Interviewer: The target is the four-domain proteases inhibitor from Pectinidae.

Target sequence: MNISLAALVILSCYLQINQVQSQYGSCYGGQPVCGINGRTYRNECVARRRGITIACRRRCPCRSDCICTAEYQPVCGGNGQTYSNSCMARCAGTTIACRRRCPCRSDCICTEEYQPVCGENGQTYSNSCKARCAGVRVQCPWRCPCFVIGK

Starting binder: VPSKKELKMMAKLAIIKIILLILLLIELDKMEREVEREIREAKKKGSSKEEIKKLEKEKKIIKMMKKEVRKKLKEEIEDLKDIIEEMQ

Structure prediction before any mutation:
Amino acid sequence: MNISLAALVILSCYLQINQVQSQYGSCYGGQPVCGINGRTYRNECVARRRGITIACRRRCPCRSDCICTAEYQPVCGGNGQTYSNSCMARCAGTTIACRRRCPCRSDCICTEEYQPVCGENGQTYSNSCKARCAGVRVQCPWRCPCFVIGK
Amino acid sequence: VPSKKELKMMAKLAIIKIILLILLLIELDKMEREVEREIREAKKKGSSKEEIKKLEKEKKIIKMMKKEVRKKLKEEIEDLKDIIEEMQ
Repeated sequence: MNISLAALVILSCYLQINQVQSQYGSCYGGQPVCGINGRTYRNECVARRRGITIACRRRCPCRSDCICTAEYQPVCGGNGQTYSNSCMARCAGTTIACRRRCPCRSDCICTEEYQPVCGENGQTYSNSCKARCAGVRVQCPWRCPCFVIGK
Repeated sequence: VPSKKELKMMAKLAIIKIILLILLLIELDKMEREVEREIREAKKKGSSKEEIKKLEKEKKIIKMMKKEVRKKLKEEIEDLKDIIEEMQ
């Protein structure tokens, strides 16, 4: 079969762009994942590119078969939402930032010192105190994204 | 979260890839039409069943290639949508 020269050139260009995109990545295939921010992403690659930690390798919520008590023991999820108990937070696909209602630090008076951190919700905070006050667990001690560690 | 500058670069690259895949589909469609013409001419001339079967195989391969390119195009469009959403 004679493939046209034009088709070969076009395919070569497309493949070269894919090779160059290692840092930005093309996200092909894979199964949906749930981020710790409570959002479903098309696949793990998309979530990682946006700096979101994976809570589970399925659509949110991470435990669709969860049965939780109605006990009120509030927790703040890593996504900055208050849940009625830790079971409910885990079922929603989030980590536990603290064992109280959001925000995790009710006495939140923070300095204005600029020591940026990346929260698990994919947001950069001007310092770790402000991330904790928002009820967000620090993912890395620098601006988002976190996935480029050691480089 | 990528910077605004990084998001712009990702969007530009995604757009270029989408354009390349569309151009590839156009070229594959041209190739398919040429093979279809060759099949019609071979049948008119009374060419052997083996020659016609070989041409039908080529057409099937082109159809499979178009299907794979359409799949990749859908994936690249979804990637672009994700990038644009992140920019907002």

Designer: Every structure and effect on binding here is predicted by computer, not measured.

Interviewer: Binder E78, in helix 2, rests against target R42. Does E78D weaken or strengthen the grip?

Designer: Neither; the predicted grip is essentially unchanged, so the baseline stays. The shorter aspartate lets go of R42, suggesting that contact matters little.

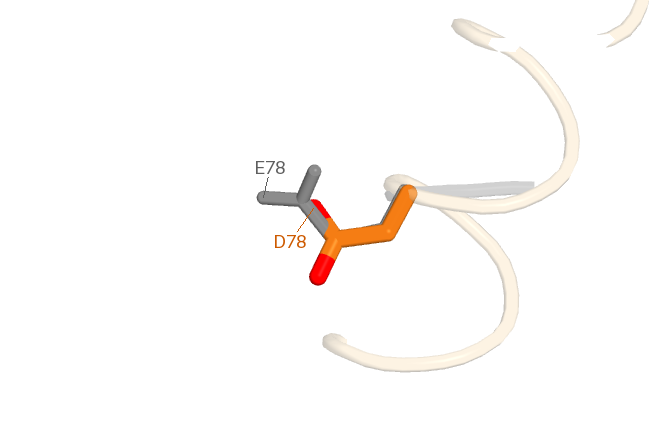
E78D, with the old binder overlaid on the new pose, old side chain gray and new orange; target residues, blue in close-ups, are too distant to appear. Dashes in these pictures mark polar contacts in a single prediction; only those that persist from model to model count as bonds in the text.

Interviewer: Binder L21 and E27, in helix 1, touch target Y14 and A6/A7 respectively, while E76 hydrogen-bonds to target Y14 and Y28. What do L21Y, E27Q and E76K do?

Designer: They sharply weaken predicted binding. No reliable pose emerges, so the cause is unclear.

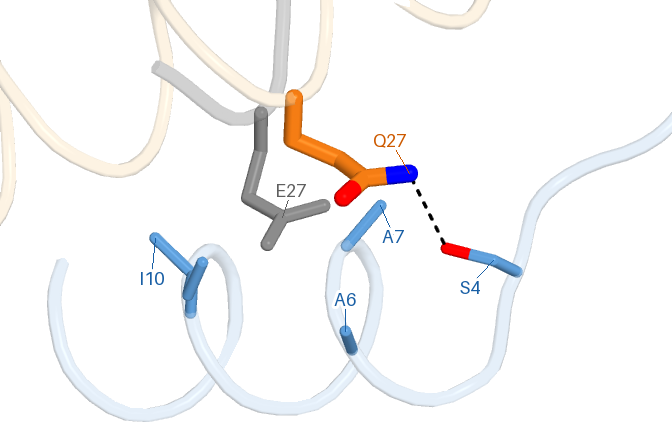
E27Q with target S4, A6, A7 and I10.

Interviewer: Binder L13 touches target I17 and Q21, I61 touches target M1, and E86 pairs with target R50. Are L13Y, I61M and E86Y a gain or a loss?

Designer: Seemingly a loss. The modelled placement is too uncertain to blame any one edit.

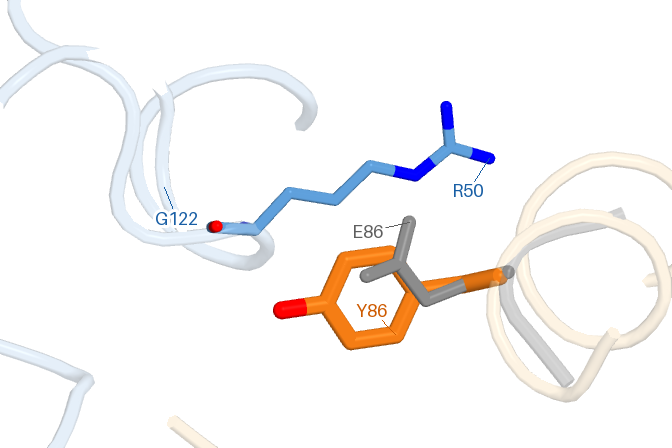
E86Y overlaid on the earlier pose, with target R50 and G122.

Interviewer: Binder V1 grazes the target, M10 touches target Y24 and R49, and D79 pairs with that arginine. Are V1G, M10L, L13F and D79Y an upgrade?

Designer: No, a predicted downgrade, without a dependable pose. Tyrosine removes an acid beside an arginine, which may contribute.

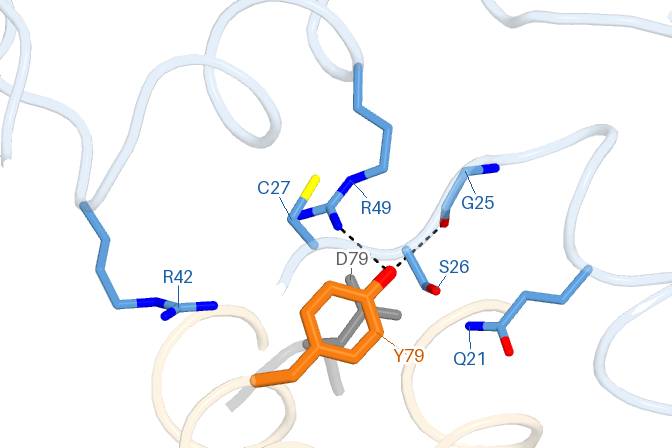
D79Y with target Q21, G25–C27, R42 and R49.

Interviewer: Does D79E alone, at that helix 2 salt bridge to target R49, weaken or strengthen the grip?

Designer: It greatly strengthens the predicted grip and becomes the baseline. Glutamate bridges both target R42 and R49, lies against the S26–Y28 loop and hydrogen-bonds to the C27 backbone. One extra methylene apparently brings all these within reach.

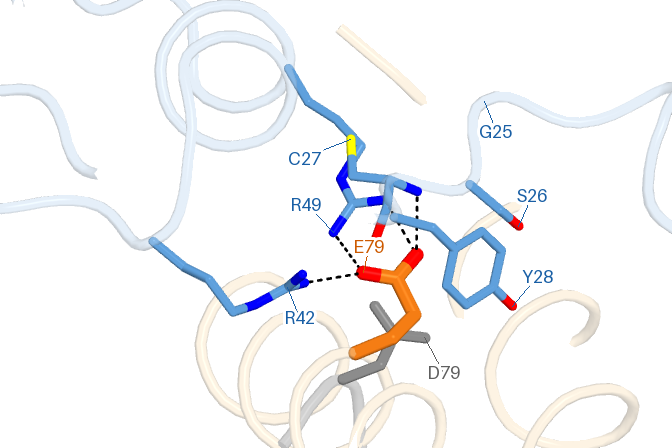
D79E with target G25–Y28, R42 and R49.

Interviewer: Binder E6 and A14 skim target Y24 and Q21 respectively, and E78 touches target R42. What do E6A, A14S and E78D do?

Designer: They strengthen predicted binding, and all carry forward. Their own contacts hardly change, though binder M10 now meets target G25. The contacts leave this gain largely unexplained.

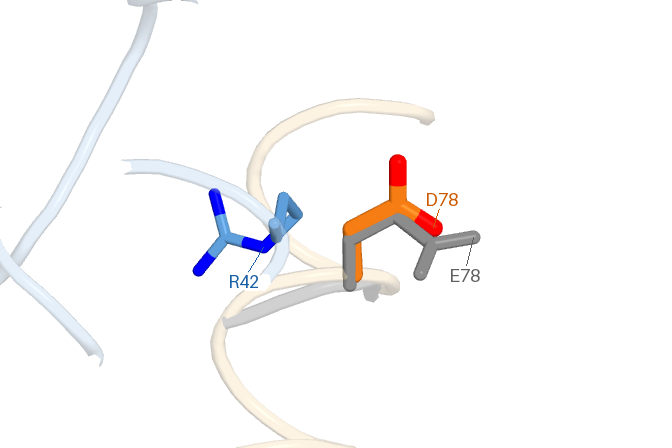
E78D with target R42.

Interviewer: Binder K72 brushes target Y14, E79 holds the loop and arginines, and E86 pairs with target R49. Are K72V, E79D and E86W a gain or a loss?

Designer: Seemingly a large loss. Neither D79 nor W86 keeps a steady contact, so losing their salt bridges is a likely cause.

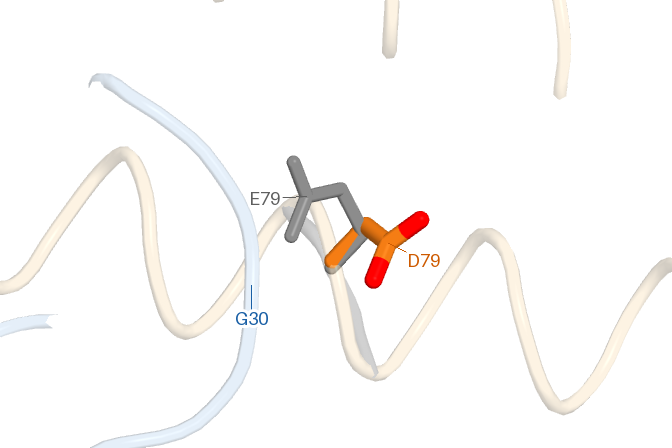
E79D with target G30, the old binder overlaid on the new pose.

Interviewer: Binder M10 touches target Y24, G25 and R49, K54 has no lasting contact, K72 brushes target Y14, and E76 hydrogen-bonds to target Q21 and Y28. Are M10L, K54N, K72M and E76D an upgrade?

Designer: Yes, a predicted upgrade and the new baseline. L10 nestles against target Q21 and Y24–S26, and both its backbone and binder S14 hydrogen-bond to Q21. M72 leans on target Y14, while D76 hydrogen-bonds to both Y14 and Y28. A closer fit around these tyrosines may help, but no edit earns individual credit.

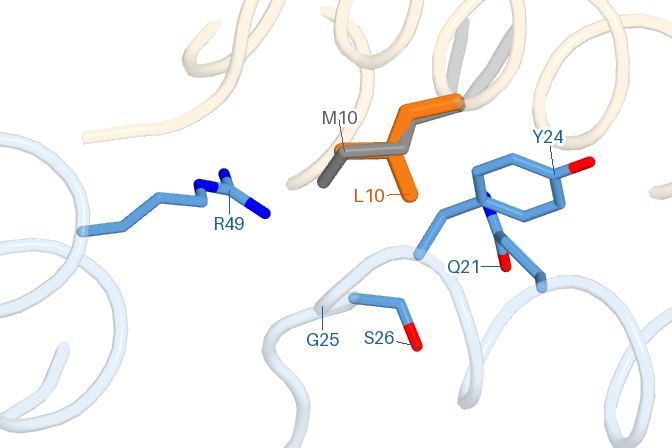
M10L with target Q21, Y24–S26 and R49.

Interviewer: Binder V1, at the chain's tip, skims target R49–G51. Does V1A weaken or strengthen the grip?

Designer: Neither, in the prediction, and it isn't kept. Alanine just grazes R49; the tip appears peripheral.

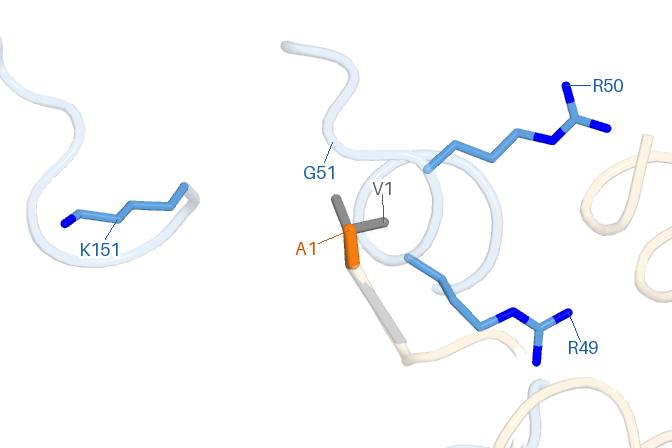
V1A with target R49–G51 and K151.

Interviewer: Binder P2 touches target R49, E32 has no steady partner, and E79 grips the loop and arginines. What do P2L, E32K and E79Y do?

Designer: They greatly weaken predicted binding. Y79 touches only target Y28. Losing its salt bridges and backbone hydrogen bond probably matters, though the other edits may contribute.

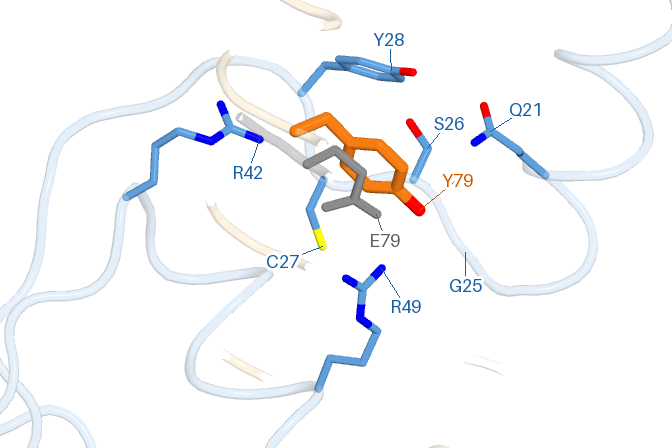
E79Y with target Q21, G25–Y28, R42 and R49.

Interviewer: Binder K17 hydrogen-bonds to target N18, Q21 and Y28, L24 touches target A7, E75 touches target Y28, and E85 pairs with target R39 and R50. Are K17V, L24D, E75D and E85K a gain or a loss?

Designer: Seemingly a heavy loss, with no trustworthy pose. Valine cannot replace lysine's hydrogen bonds, D24 brings charge to a nonpolar contact, and K85 could repel arginines; any might be responsible.

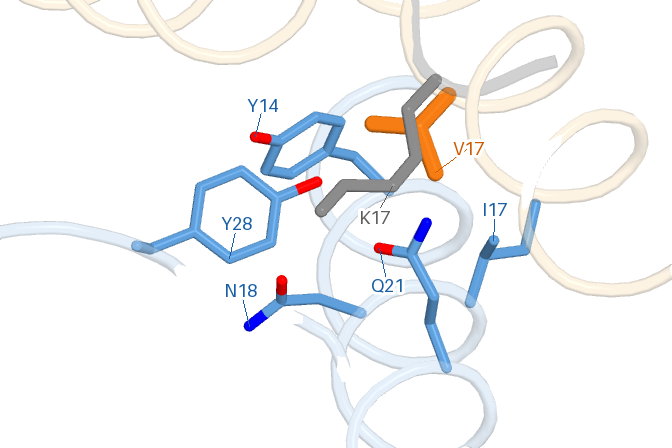
K17V overlaid on the earlier pose, with target Y14, I17, N18, Q21 and Y28.

Interviewer: Binder E79 holds target C27, Y28, R42 and R49. Is E79D alone an upgrade?

Designer: No, a large predicted downgrade. Aspartate retains both salt bridges but loses C27 and Y28, and helix 1 sheds contacts too. Charge alone seems insufficient without the length to reach the loop.

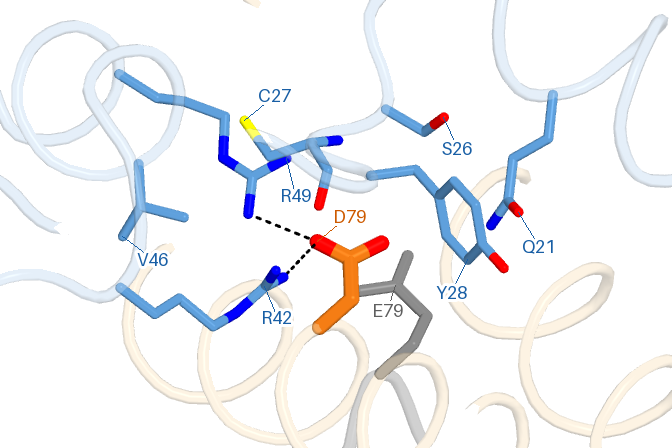
E79D with target Q21, S26–Y28, R42, V46 and R49.

Interviewer: Binder I16, E58, E75 and E86 meet target I17, M1, Y28 and R49/R50 respectively. Do I16M, E58Q, E75D and E86K weaken or strengthen the grip?

Designer: They greatly weaken the predicted grip. K86 puts positive charge beside target R49, plausibly trading attraction for repulsion. D75 also shifts from target Y28 to R42, so blame is uncertain.

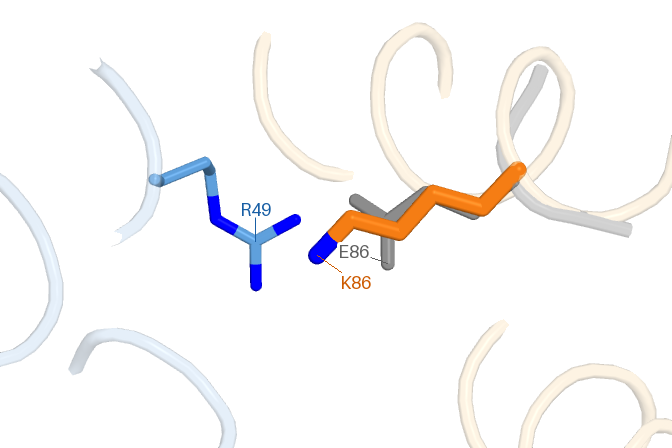
E86K with target R49, the old binder overlaid on the new pose.

Interviewer: Binder M31 touches target I3 and S4, K17 and E75 meet target Y28, and E79 holds the loop. What do K17L, M31V, E75I and E79D do?

Designer: They sharply weaken predicted binding, leaving no credible pose. E79D is costly by itself, so this says little about the others.

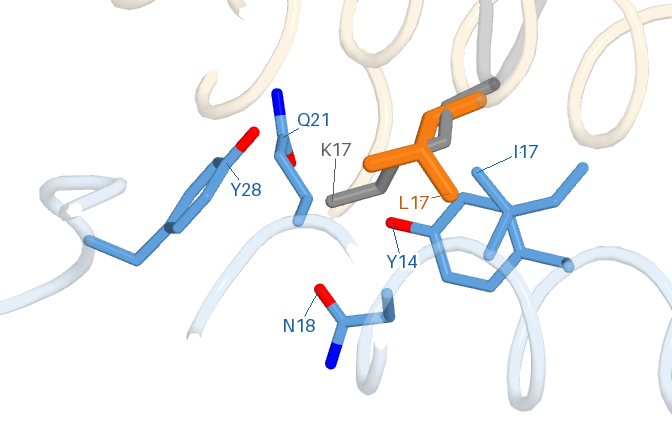
K17L overlaid on the earlier pose, with target Y14, I17, N18, Q21 and Y28.

Interviewer: Binder L10 and S14 hydrogen-bond to target Q21, and D78 touches target R42. Are L10M, S14A and D78E a gain or a loss?

Designer: Seemingly a loss. Both hydrogen bonds disappear, and M10 leaves target G25 and S26 for R49, while E78 still touches R42. The looser hold around Q21 is a plausible reason.

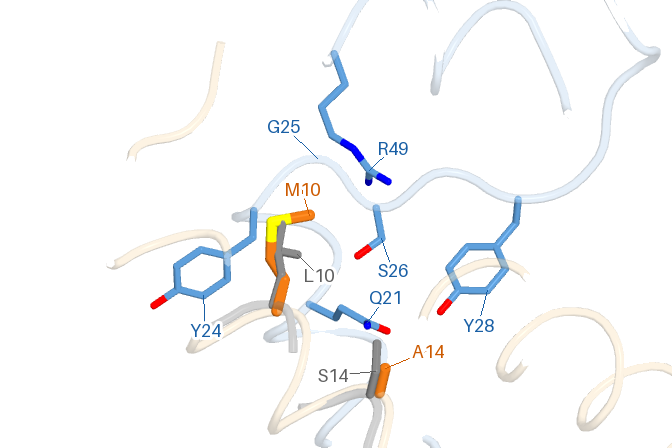
L10M and S14A with target Q21, Y24–S26, Y28 and R49.

Interviewer: Binder S14 bonds to target Q21, M31 touches target I3 and S4, D76 holds target Y14 and Y28, and D78 touches target R42. Are S14K, M31L, D76E and D78G an upgrade?

Designer: No, a steep predicted downgrade, although K14 adds hydrogen bonds and E76 keeps both tyrosines. Binder L10 slips off target G25 and S26, and glycine may destabilize helix 2, but the cause is unresolved.

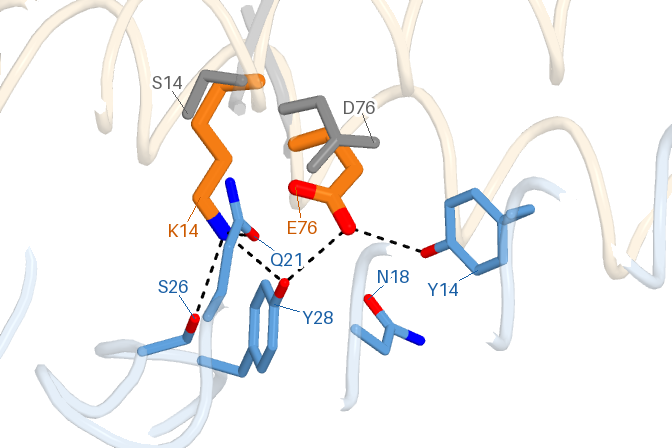
D76E and S14K with target Y14, N18, Q21, S26 and Y28.

Interviewer: Binder L21 and L24 touch target Y14 and A7 respectively, while E79 and E85 pair with target arginines. Do L21M, L24M, E79L and E85K weaken or strengthen the grip?

Designer: They greatly weaken the predicted grip. M24 reaches further, to target I10 and L11, but L79 and K85 form no salt bridges. Extra nonpolar contact apparently cannot compensate.

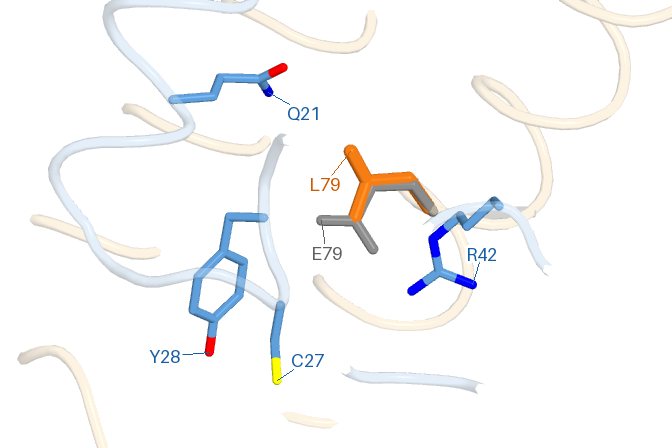
E79L with target Q21, C27, Y28 and R42, the old binder overlaid on the new pose.

Interviewer: Binder M72, in helix 2, leans on target Y14. What does M72W do?

Designer: Nothing notable; predicted binding holds steady and the baseline stays. Tryptophan also reaches target L11, so there seems to be room for bulk but little reward.

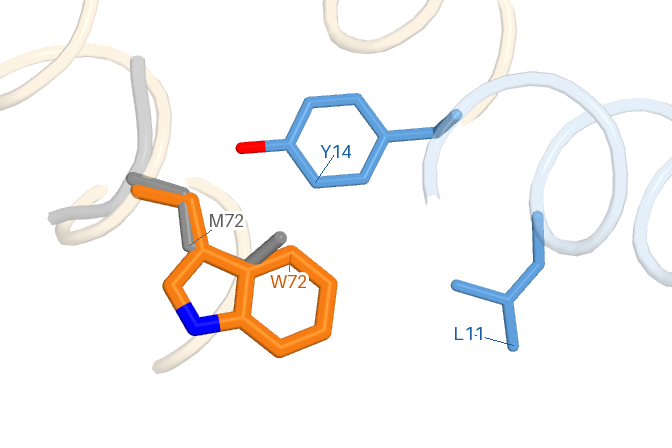
M72W with target L11 and Y14.

Interviewer: Which design is best overall?

Designer: The one carrying E6A, M10L, A14S, K54N, K72M, E76D, E78D and D79E, predicted to bind far better than the start.

Final binder: VPSKKALKMLAKLSIIKIILLILLLIELDKMEREVEREIREAKKKGSSKEEIKNLEKEKKIIKMMKKEVRKMLKEDIDELKDIIEEMQ

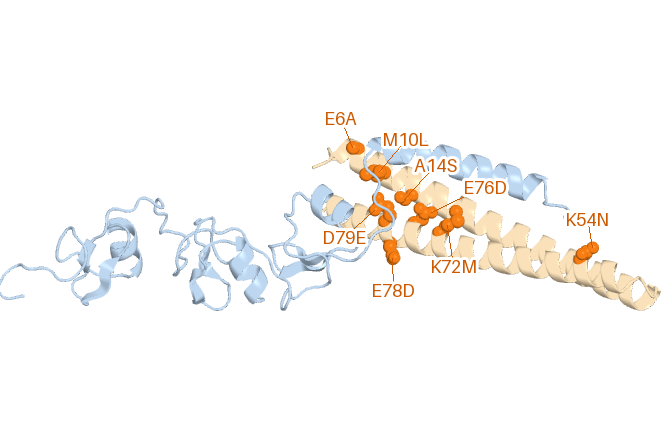
The final complex, target pale blue and binder pale orange, with changed side chains as orange spheres.

Interviewer: What does this target want from a binder?

Designer: The predictions most clearly favor glutamate at binder position 79, long enough to join target R42 and R49 to the C27 backbone. Binder D82, E85 and E86 supply further acids for the arginine-rich patch.

Along the target's first helix, the favored design lays nonpolar L13, I16, L20, L21 and L24. Binder K17 and D76 hydrogen-bond around target Y14 and Y28, while L10 and S14 engage target Q21. These choices have weaker support, coming from contacts and grouped edits. Binder position 1 tolerates alanine, and 72 tolerates tryptophan.

The predictions argue against shortening E79 and, less directly, against removing its charge, placing lysine at 85 or 86, or making K17 nonpolar.